# Mutating a helical minibinder against an actinomycete N-acetyltransferase

The binder covered a surface of an actinomycete N-acetyltransferase made up of an exposed helix, neighbouring loops and parts of the strands, where nonpolar side chains lay among several arginines. Every structure and binding effect described here was computed rather than measured.

Target sequence: MRVKRLGEDDWRQLRDIRLRSLTEDHPVLASLEREQGFKESHWRMRLRGSPWFVATHNRRTVGLMSVIQEPGTPADERHVVGLWVAPEMRGKGVGESLLGAAADEALSDGAVRLTSWLLDGDHPAQDVLEAAGFTPSGVRMPVPRDRSLTEERWTRELGA

Starting binder sequence: DDDDDDDDDDDDDDLEKTRKAVSLYLKIFREMIKKAKKRGNPKKLKILEKLYEPVVDQWMDFI

Backbone model:
Amino acid sequence: MRVKRLGEDDWRQLRDIRLRSLTEDHPVLASLEREQGFKESHWRMRLRGSPWFVATHNRRTVGLMSVIQEPGTPADERHVVGLWVAPEMRGKGVGESLLGAAADEALSDGAVRLTSWLLDGDHPAQDVLEAAGFTPSGVRMPVPRDRSLTEERWTRELGA
Amino acid sequence: DDDDDDDDDDDDDDLEKTRKAVSLYLKIFREMIKKAKKRGNPKKLKILEKLYEPVVDQWMDFI
Repeated sequence: MRVKRLGEDDWRQLRDIRLRSLTEDHPVLASLEREQGFKESHWRMRLRGSPWFVATHNRRTVGLMSVIQEPGTPADERHVVGLWVAPEMRGKGVGESLLGAAADEALSDGAVRLTSWLLDGDHPAQDVLEAAGFTPSGVRMPVPRDRSLTEERWTRELGA
Repeated sequence: DDDDDDDDDDDDDDLEKTRKAVSLYLKIFREMIKKAKKRGNPKKLKILEKLYEPVVDQWMDFI
């Protein structure tokens, strides 16, 4: 299993794994129908707009993640979005490896803190975040589009 | 022949400009919501959150 950062010419690989993730997880925050309509230029723009990482195992893409600068947050903070691990590879350290690449990327950008949202009750995701050195911040918000669900912002300090 | 390829470059520039604009609006709305929470103005907060939600939806296209 290897983690790599995608280049702009890898837009087909990004599209294919992203659409798979939306198909299999049915997330509240993104729309499979909308993203199926995105053209090559949109996928290339995503790759130019932020770092995207994939995990590969036996030449198959089995995980996805991106690191962004979230609007309205400090310039020395980065945020993990789109973290997904294929069901057949869950519980095998793939999520932790992707989060390690996120931390390395954030450090290379001069960031001192990495953040992620955790859905309340998602114990497997909590275990992955804890193993990757994240701790709860106490900041809690309703999930957009489904206010019956709550998420908590988790943080990892990167610098000493 | 190659004139149609300029449309792809223009689309990339337009998408990048849109991403930047959406990011700026998110920053502004988040700041206004923070101020409304601090002042304890629930009517203003409700209005701001309604205006904020479509911008969040648009942002999801870029991340």

At the start, the binder's first helix ran from target Met45 and Arg48 to the loop around target Pro71. Its second helix and C-terminal end reached target Arg145, Leu29 and Arg46. Each trial was compared with the baseline, meaning the best design up to that point.

## Trial 1: E16L

E16L ranked higher and became the baseline. In the binder's first helix, Glu16 had only grazed target Met45, whereas Leu16 packed against both Met45 and Arg48. Leucine probably suited the methionine and the nonpolar stem of the arginine better than a carboxylate did. Binder Asp12 also gained packing with target Met45, and binder Asp13 formed a salt bridge to target Arg48.

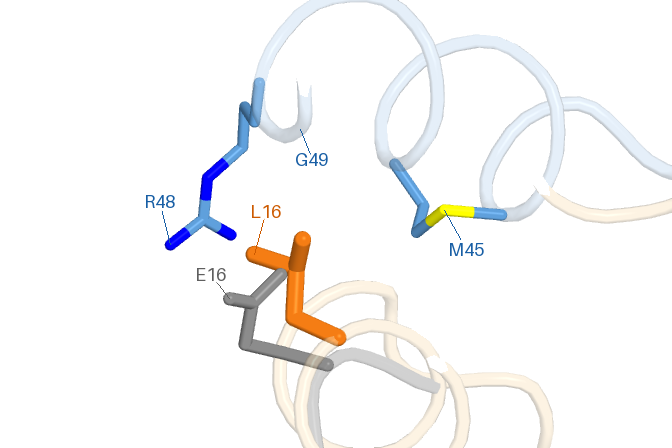
E16L beside target Met45, Arg48 and Gly49, with the old side chain gray, the new one orange and target residues blue. These views use one predicted model apiece and draw its polar contacts as dashes; the discussion ignores those that don't recur across predictions.

## Trial 2: R19E

The calculation strongly disfavored R19E. Binder Arg19, in the first helix, had rested against target Gly49 and hydrogen-bonded to its backbone, while the shorter, oppositely charged glutamate made no lasting contact. The contacts just gained by binder Asp12 and Asp13 also disappeared, and new ones along the second helix evidently did not compensate.

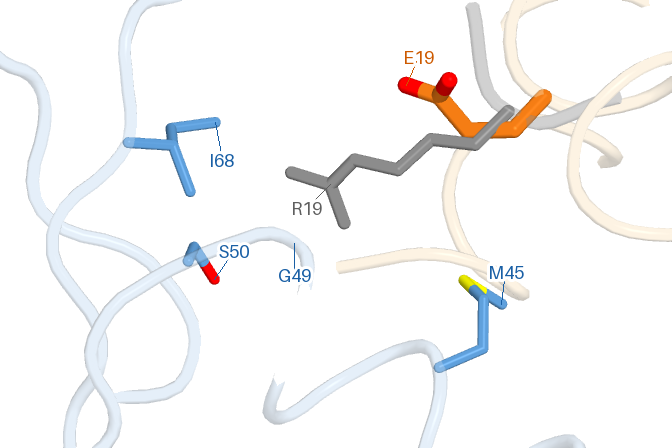
R19E near target Met45, Gly49, Ser50 and Ile68.

## Trial 3: D12I and L26I

Together, D12I and L26I were predicted to boost binding, and both first-helix mutations joined the baseline. Binder Ile12 kept the aspartate's packing against target Ser41, Arg44, Met45 and Arg48, while removing a negative charge near target Glu8. Position 12 gave up its salt bridge to Arg48, but binder Asp9 formed one. Binder Ile26 lay against target Pro71, as leucine had.

Elsewhere, binder Glu53 gained a salt bridge to target Arg145, and binder Arg19 lost its hydrogen bond to target Gly49. Relief of charge repulsion was a plausible source of the gain, but neither mutation was tested alone.

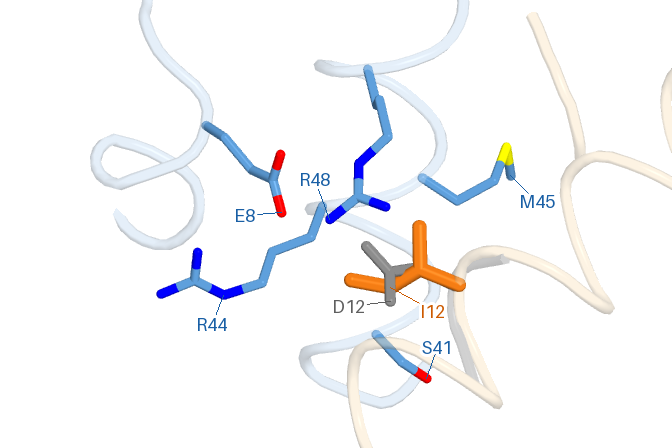
D12I among target Glu8, Ser41, Arg44, Met45 and Arg48.

## Trial 4: R19E

On the updated baseline, R19E ranked lower. Binder Arg19 had still leaned on target Gly49, and glutamate again found no stable partner. Binder Ile63 also lost its packing with target Ile68, although other contacts appeared near the binder's C-terminus. Since the hydrogen bond to Gly49 was already absent, arginine's reach or charge seemed to matter in its own right.

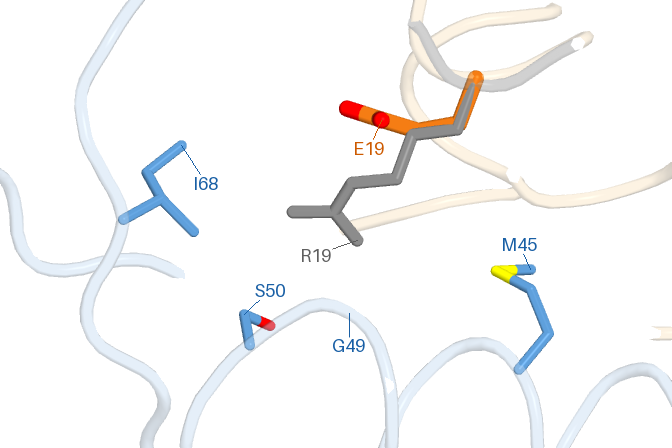
R19E with target Met45, Gly49, Ser50 and Ile68.

## Trial 5: Y52F and E53F

Pairing Y52F with E53F was predicted to diminish binding sharply. In the second helix, binder Tyr52 had only brushed target Pro144, while binder Glu53 had packed and paired its charge with target Arg145. The variant could not be placed reliably on the target. Losing the salt bridge may have contributed, but the two mutations' effects could not be separated.

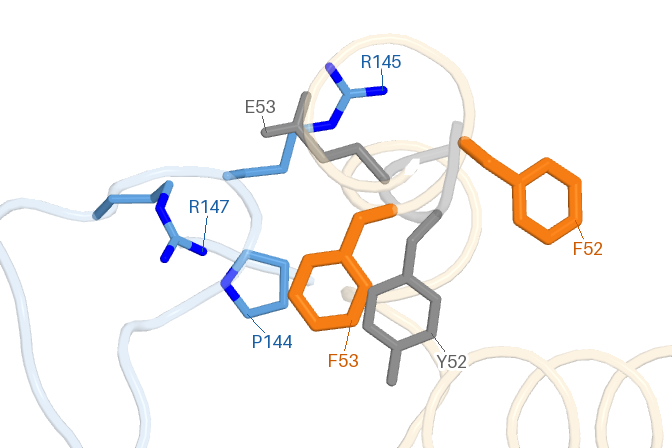
Y52F and E53F laid onto the baseline pose, near target Pro144, Arg145 and Arg147.

## Trial 6: I12V

I12V left the ranking essentially unchanged, so the baseline kept isoleucine. Binder Val12 reached the same target residues: Ser41, Arg44, Met45 and Arg48. Either branched nonpolar side chain appeared sufficient for this patch.

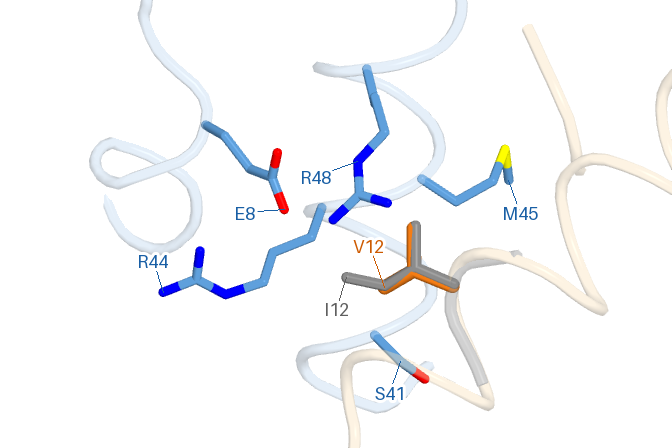
I12V beside target Glu8, Ser41, Arg44, Met45 and Arg48.

## Trial 7: D14G

The calculation was indifferent to D14G, which was not carried forward. Neither residue at this position in the binder's first helix made persistent contact with the target. Glycine often destabilizes helices, but no such cost was apparent here.

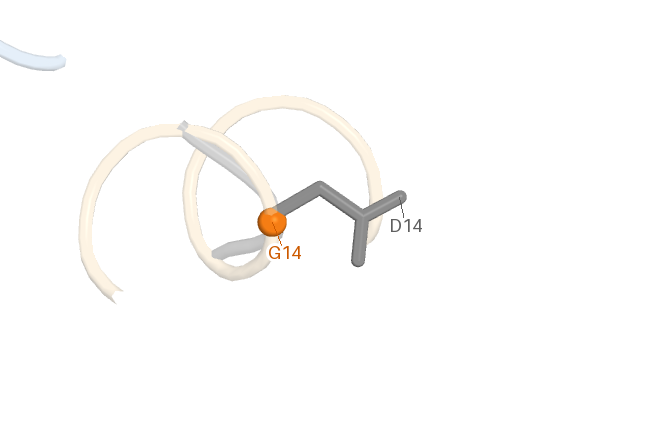
D14G, with no target residue close enough to be drawn.

## Trial 8: I12V and K50E

With I12V and K50E combined, the design ranked about level, and the baseline stood. Binder Val12 again preserved the packing on the target helix, and binder position 50, in the second helix, had no regular partner with either charge. A contact between binder Val56 and target Leu29 disappeared at no evident cost.

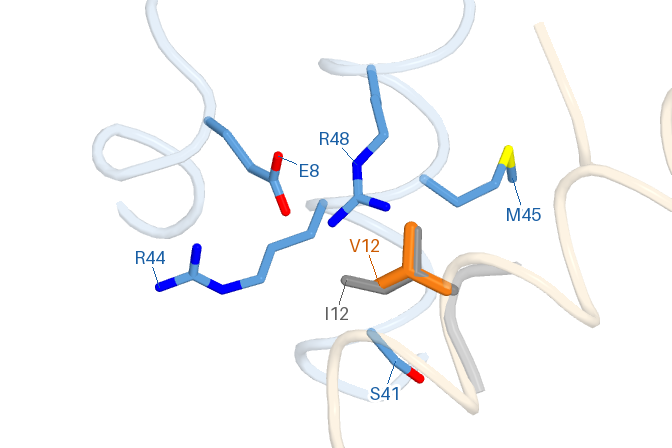
I12V surrounded by target Glu8, Ser41, Arg44, Met45 and Arg48.

## Trial 9: F62Y and I63L

F62Y plus I63L ranked far lower. Binder Phe62, at the end of the second helix, had sat against target Met45. The binder's terminal Ile63 had packed with target Ile68 and Val81 and made a backbone hydrogen bond to target Arg46. No dependable binding arrangement emerged for the variant. The added hydroxyl or the altered branching may have fitted these nonpolar contacts poorly, conservative as both mutations looked.

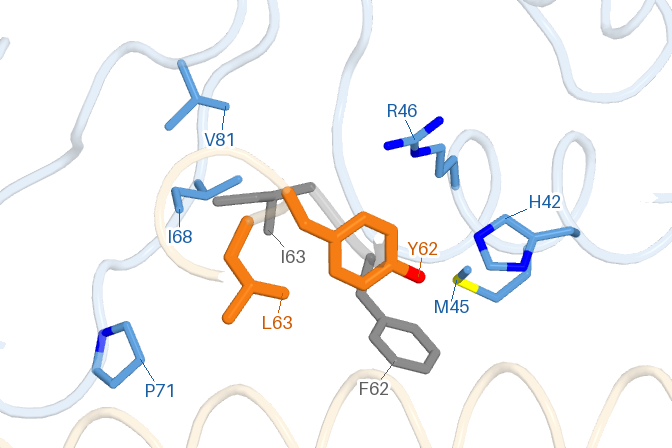
F62Y and I63L laid onto the baseline pose, near target residues including Met45, Arg46, Ile68 and Val81.

## Trial 10: E53F and F62Y

E53F with F62Y was heavily disfavored by the calculation. The pair removed the binder's carboxylate partner for target Arg145 at position 53 and added a hydroxyl to the ring that had touched target Met45. The variant's placement was too uncertain to assign new contacts. F62Y had now appeared in two steep declines, which made it suspect without isolating it.

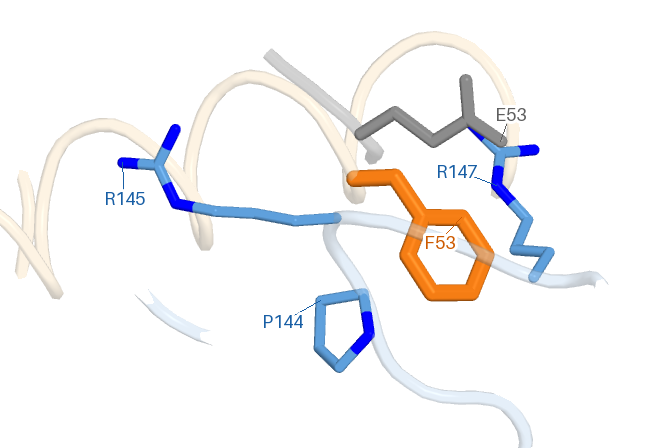
E53F near target Pro144, Arg145 and Arg147.

## Trial 11: L15T and L16G

A large drop in predicted binding followed L15T and L16G. Binder Leu15 had contacted target Ser41, His42 and Met45, of which threonine retained only Met45. Binder Gly16 lost target Arg48 and hardly reached Met45. Nearby, binder Ile12 lost part of its packing and binder Asp9 its salt bridge, while binder Arg19 and Phe62 gained contacts.

The nonpolar patch on the first helix had probably become too thin. Both replacements also favor helices less than leucine does.

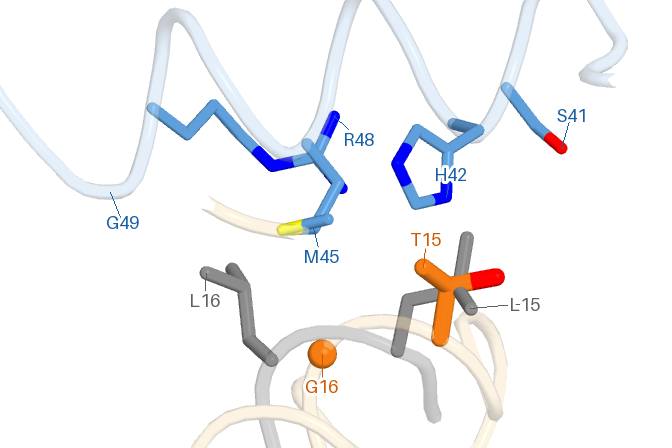
L15T and L16G facing target Ser41, His42, Met45, Arg48 and Gly49.

## Trial 12: K50E

Alone, K50E made no appreciable difference to the ranking and was not kept. Neither lysine nor glutamate at binder position 50 engaged the target consistently, which likely explained why the charge reversal was tolerated.

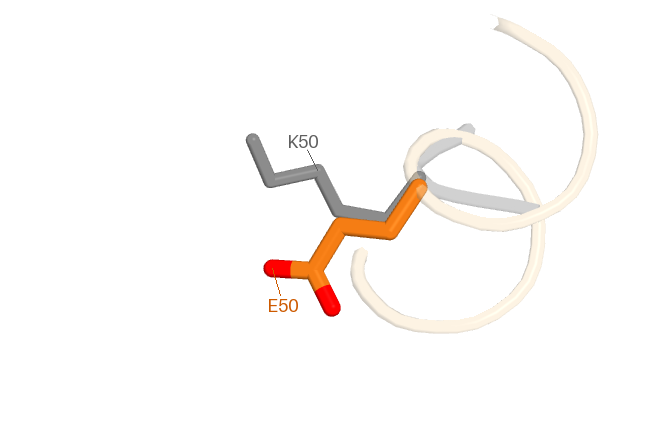
K50E, with no target residue near enough to be shown.

## Trial 13: E53F and F62L

The combination of E53F and F62L ranked about the same as the baseline, which stayed in place. Binder Phe53 exchanged the interactions with target Arg145 for packing against target Pro144 and Arg147, and binder Leu62 maintained contact with target Met45. Among other shifts, binder Arg19 gained a hydrogen bond to target Ser50, while binder Ile63 lost its packing with target Ile68 and Val81.

The Glu53 salt bridge was therefore dispensable in this combination, so its loss was not a sufficient explanation for trials 5 and 10.

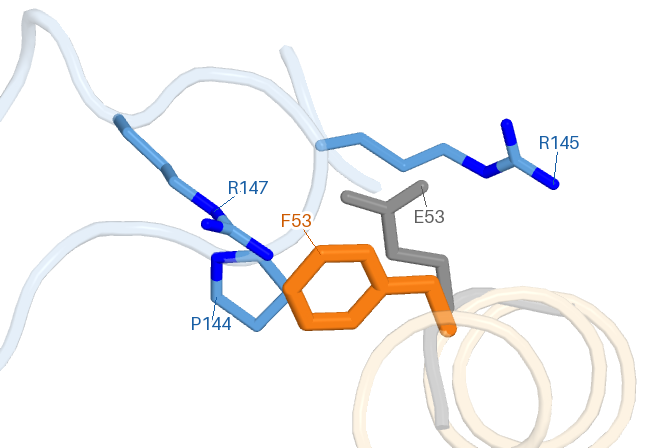
E53F alongside target Pro144, Arg145 and Arg147.

## Trial 14: E53F and F62A

When E53F was paired with F62A, the design ranked much lower. Its position on the target could not be established. It differed from the previous variant only at binder position 62, so in the presence of Phe53, leucine was tolerated there and alanine was not. A methyl group was probably too small to cover target Met45.

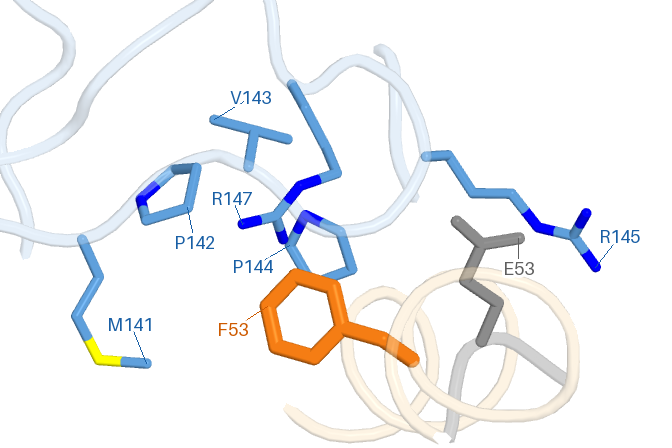
E53F laid onto the baseline pose, near target residues including Pro144, Arg145 and Arg147.

## Trial 15: M60K

M60K was predicted to diminish binding greatly. Binder Met60, in the second helix, had packed against target Leu29 and made a backbone hydrogen bond to target Arg46. The lysine variant yielded no trustworthy pose. Although similar to methionine in length, lysine presumably brought a charge into a site that favored a nonpolar group.

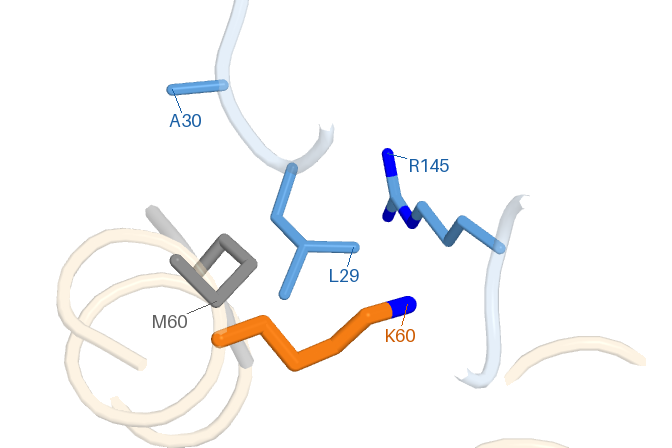
M60K near target Leu29, Ala30 and Arg145.

## Trial 16: E53I and D61P

The calculation strongly disfavored E53I with D61P. Binder Asp61, late in the second helix, had formed a salt bridge to target Arg34, packing with target Phe38 and backbone hydrogen bonds to target His42 and Arg46. Proline removed that charge and could have distorted the backbone, while binder Ile53 could not form a salt bridge to target Arg145. With no reliable model of the complex and no single mutants, the cause remained unresolved.

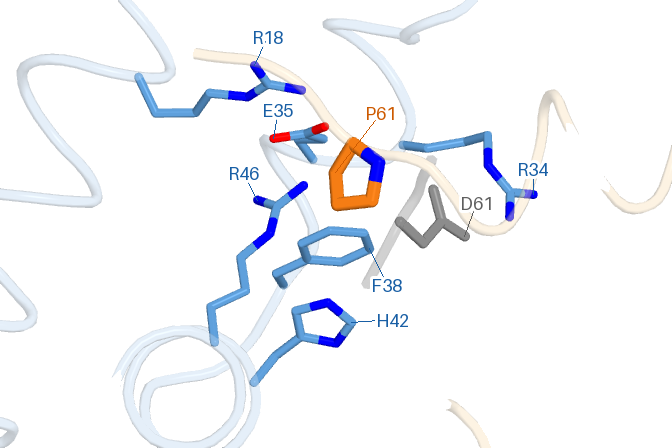
D61P laid onto the baseline pose, near target residues including Arg34, Phe38, His42 and Arg46.

## The final design and what the target favored

The best design came from trial 3. It carried D12I, E16L and L26I and ranked far higher than the start.

Final binder sequence: DDDDDDDDDDDIDDLLKTRKAVSLYIKIFREMIKKAKKRGNPKKLKILEKLYEPVVDQWMDFI

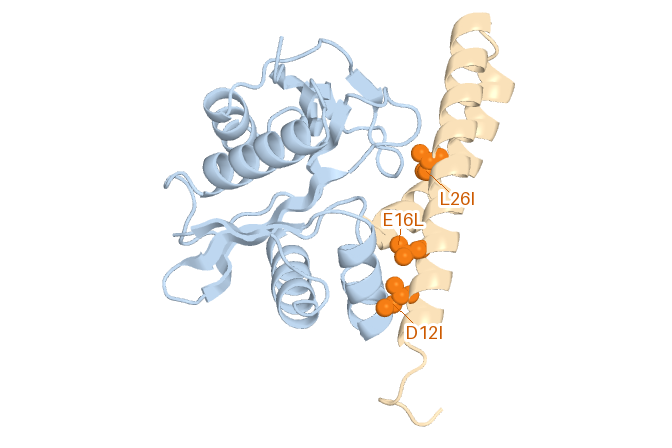
The final complex, with the target pale blue, the binder pale orange and side chains that differ from the start as orange spheres.

On the binder's first helix, the predictions favored a nonpolar patch over target Met45 and Arg48: isoleucine or valine at 12, and leucines at 15 and 16. They preferred arginine to glutamate at 19, beside target Gly49. Binder Ile26, Lys27 and Arg30 covered the target loop from Glu70 to Gly72, though their individual contributions were untested.

At the binder's other end, the predictions favored Met60 against target Leu29 and a bulky nonpolar residue at 62, either phenylalanine or, alongside Phe53, leucine. The best design also retained Asp61, paired with target Arg34, and Ile63 against the target's strands. Binder positions 14 and 50 tolerated the mutations tried, as did 53 in one combination.

The calculations argued against a negative charge at 19, lysine at 60, alanine at 62, and shrinking 15 and 16 together. Y52F, E53I, D61P, F62Y and I63L also warranted caution, although each was disfavored only as part of a pair.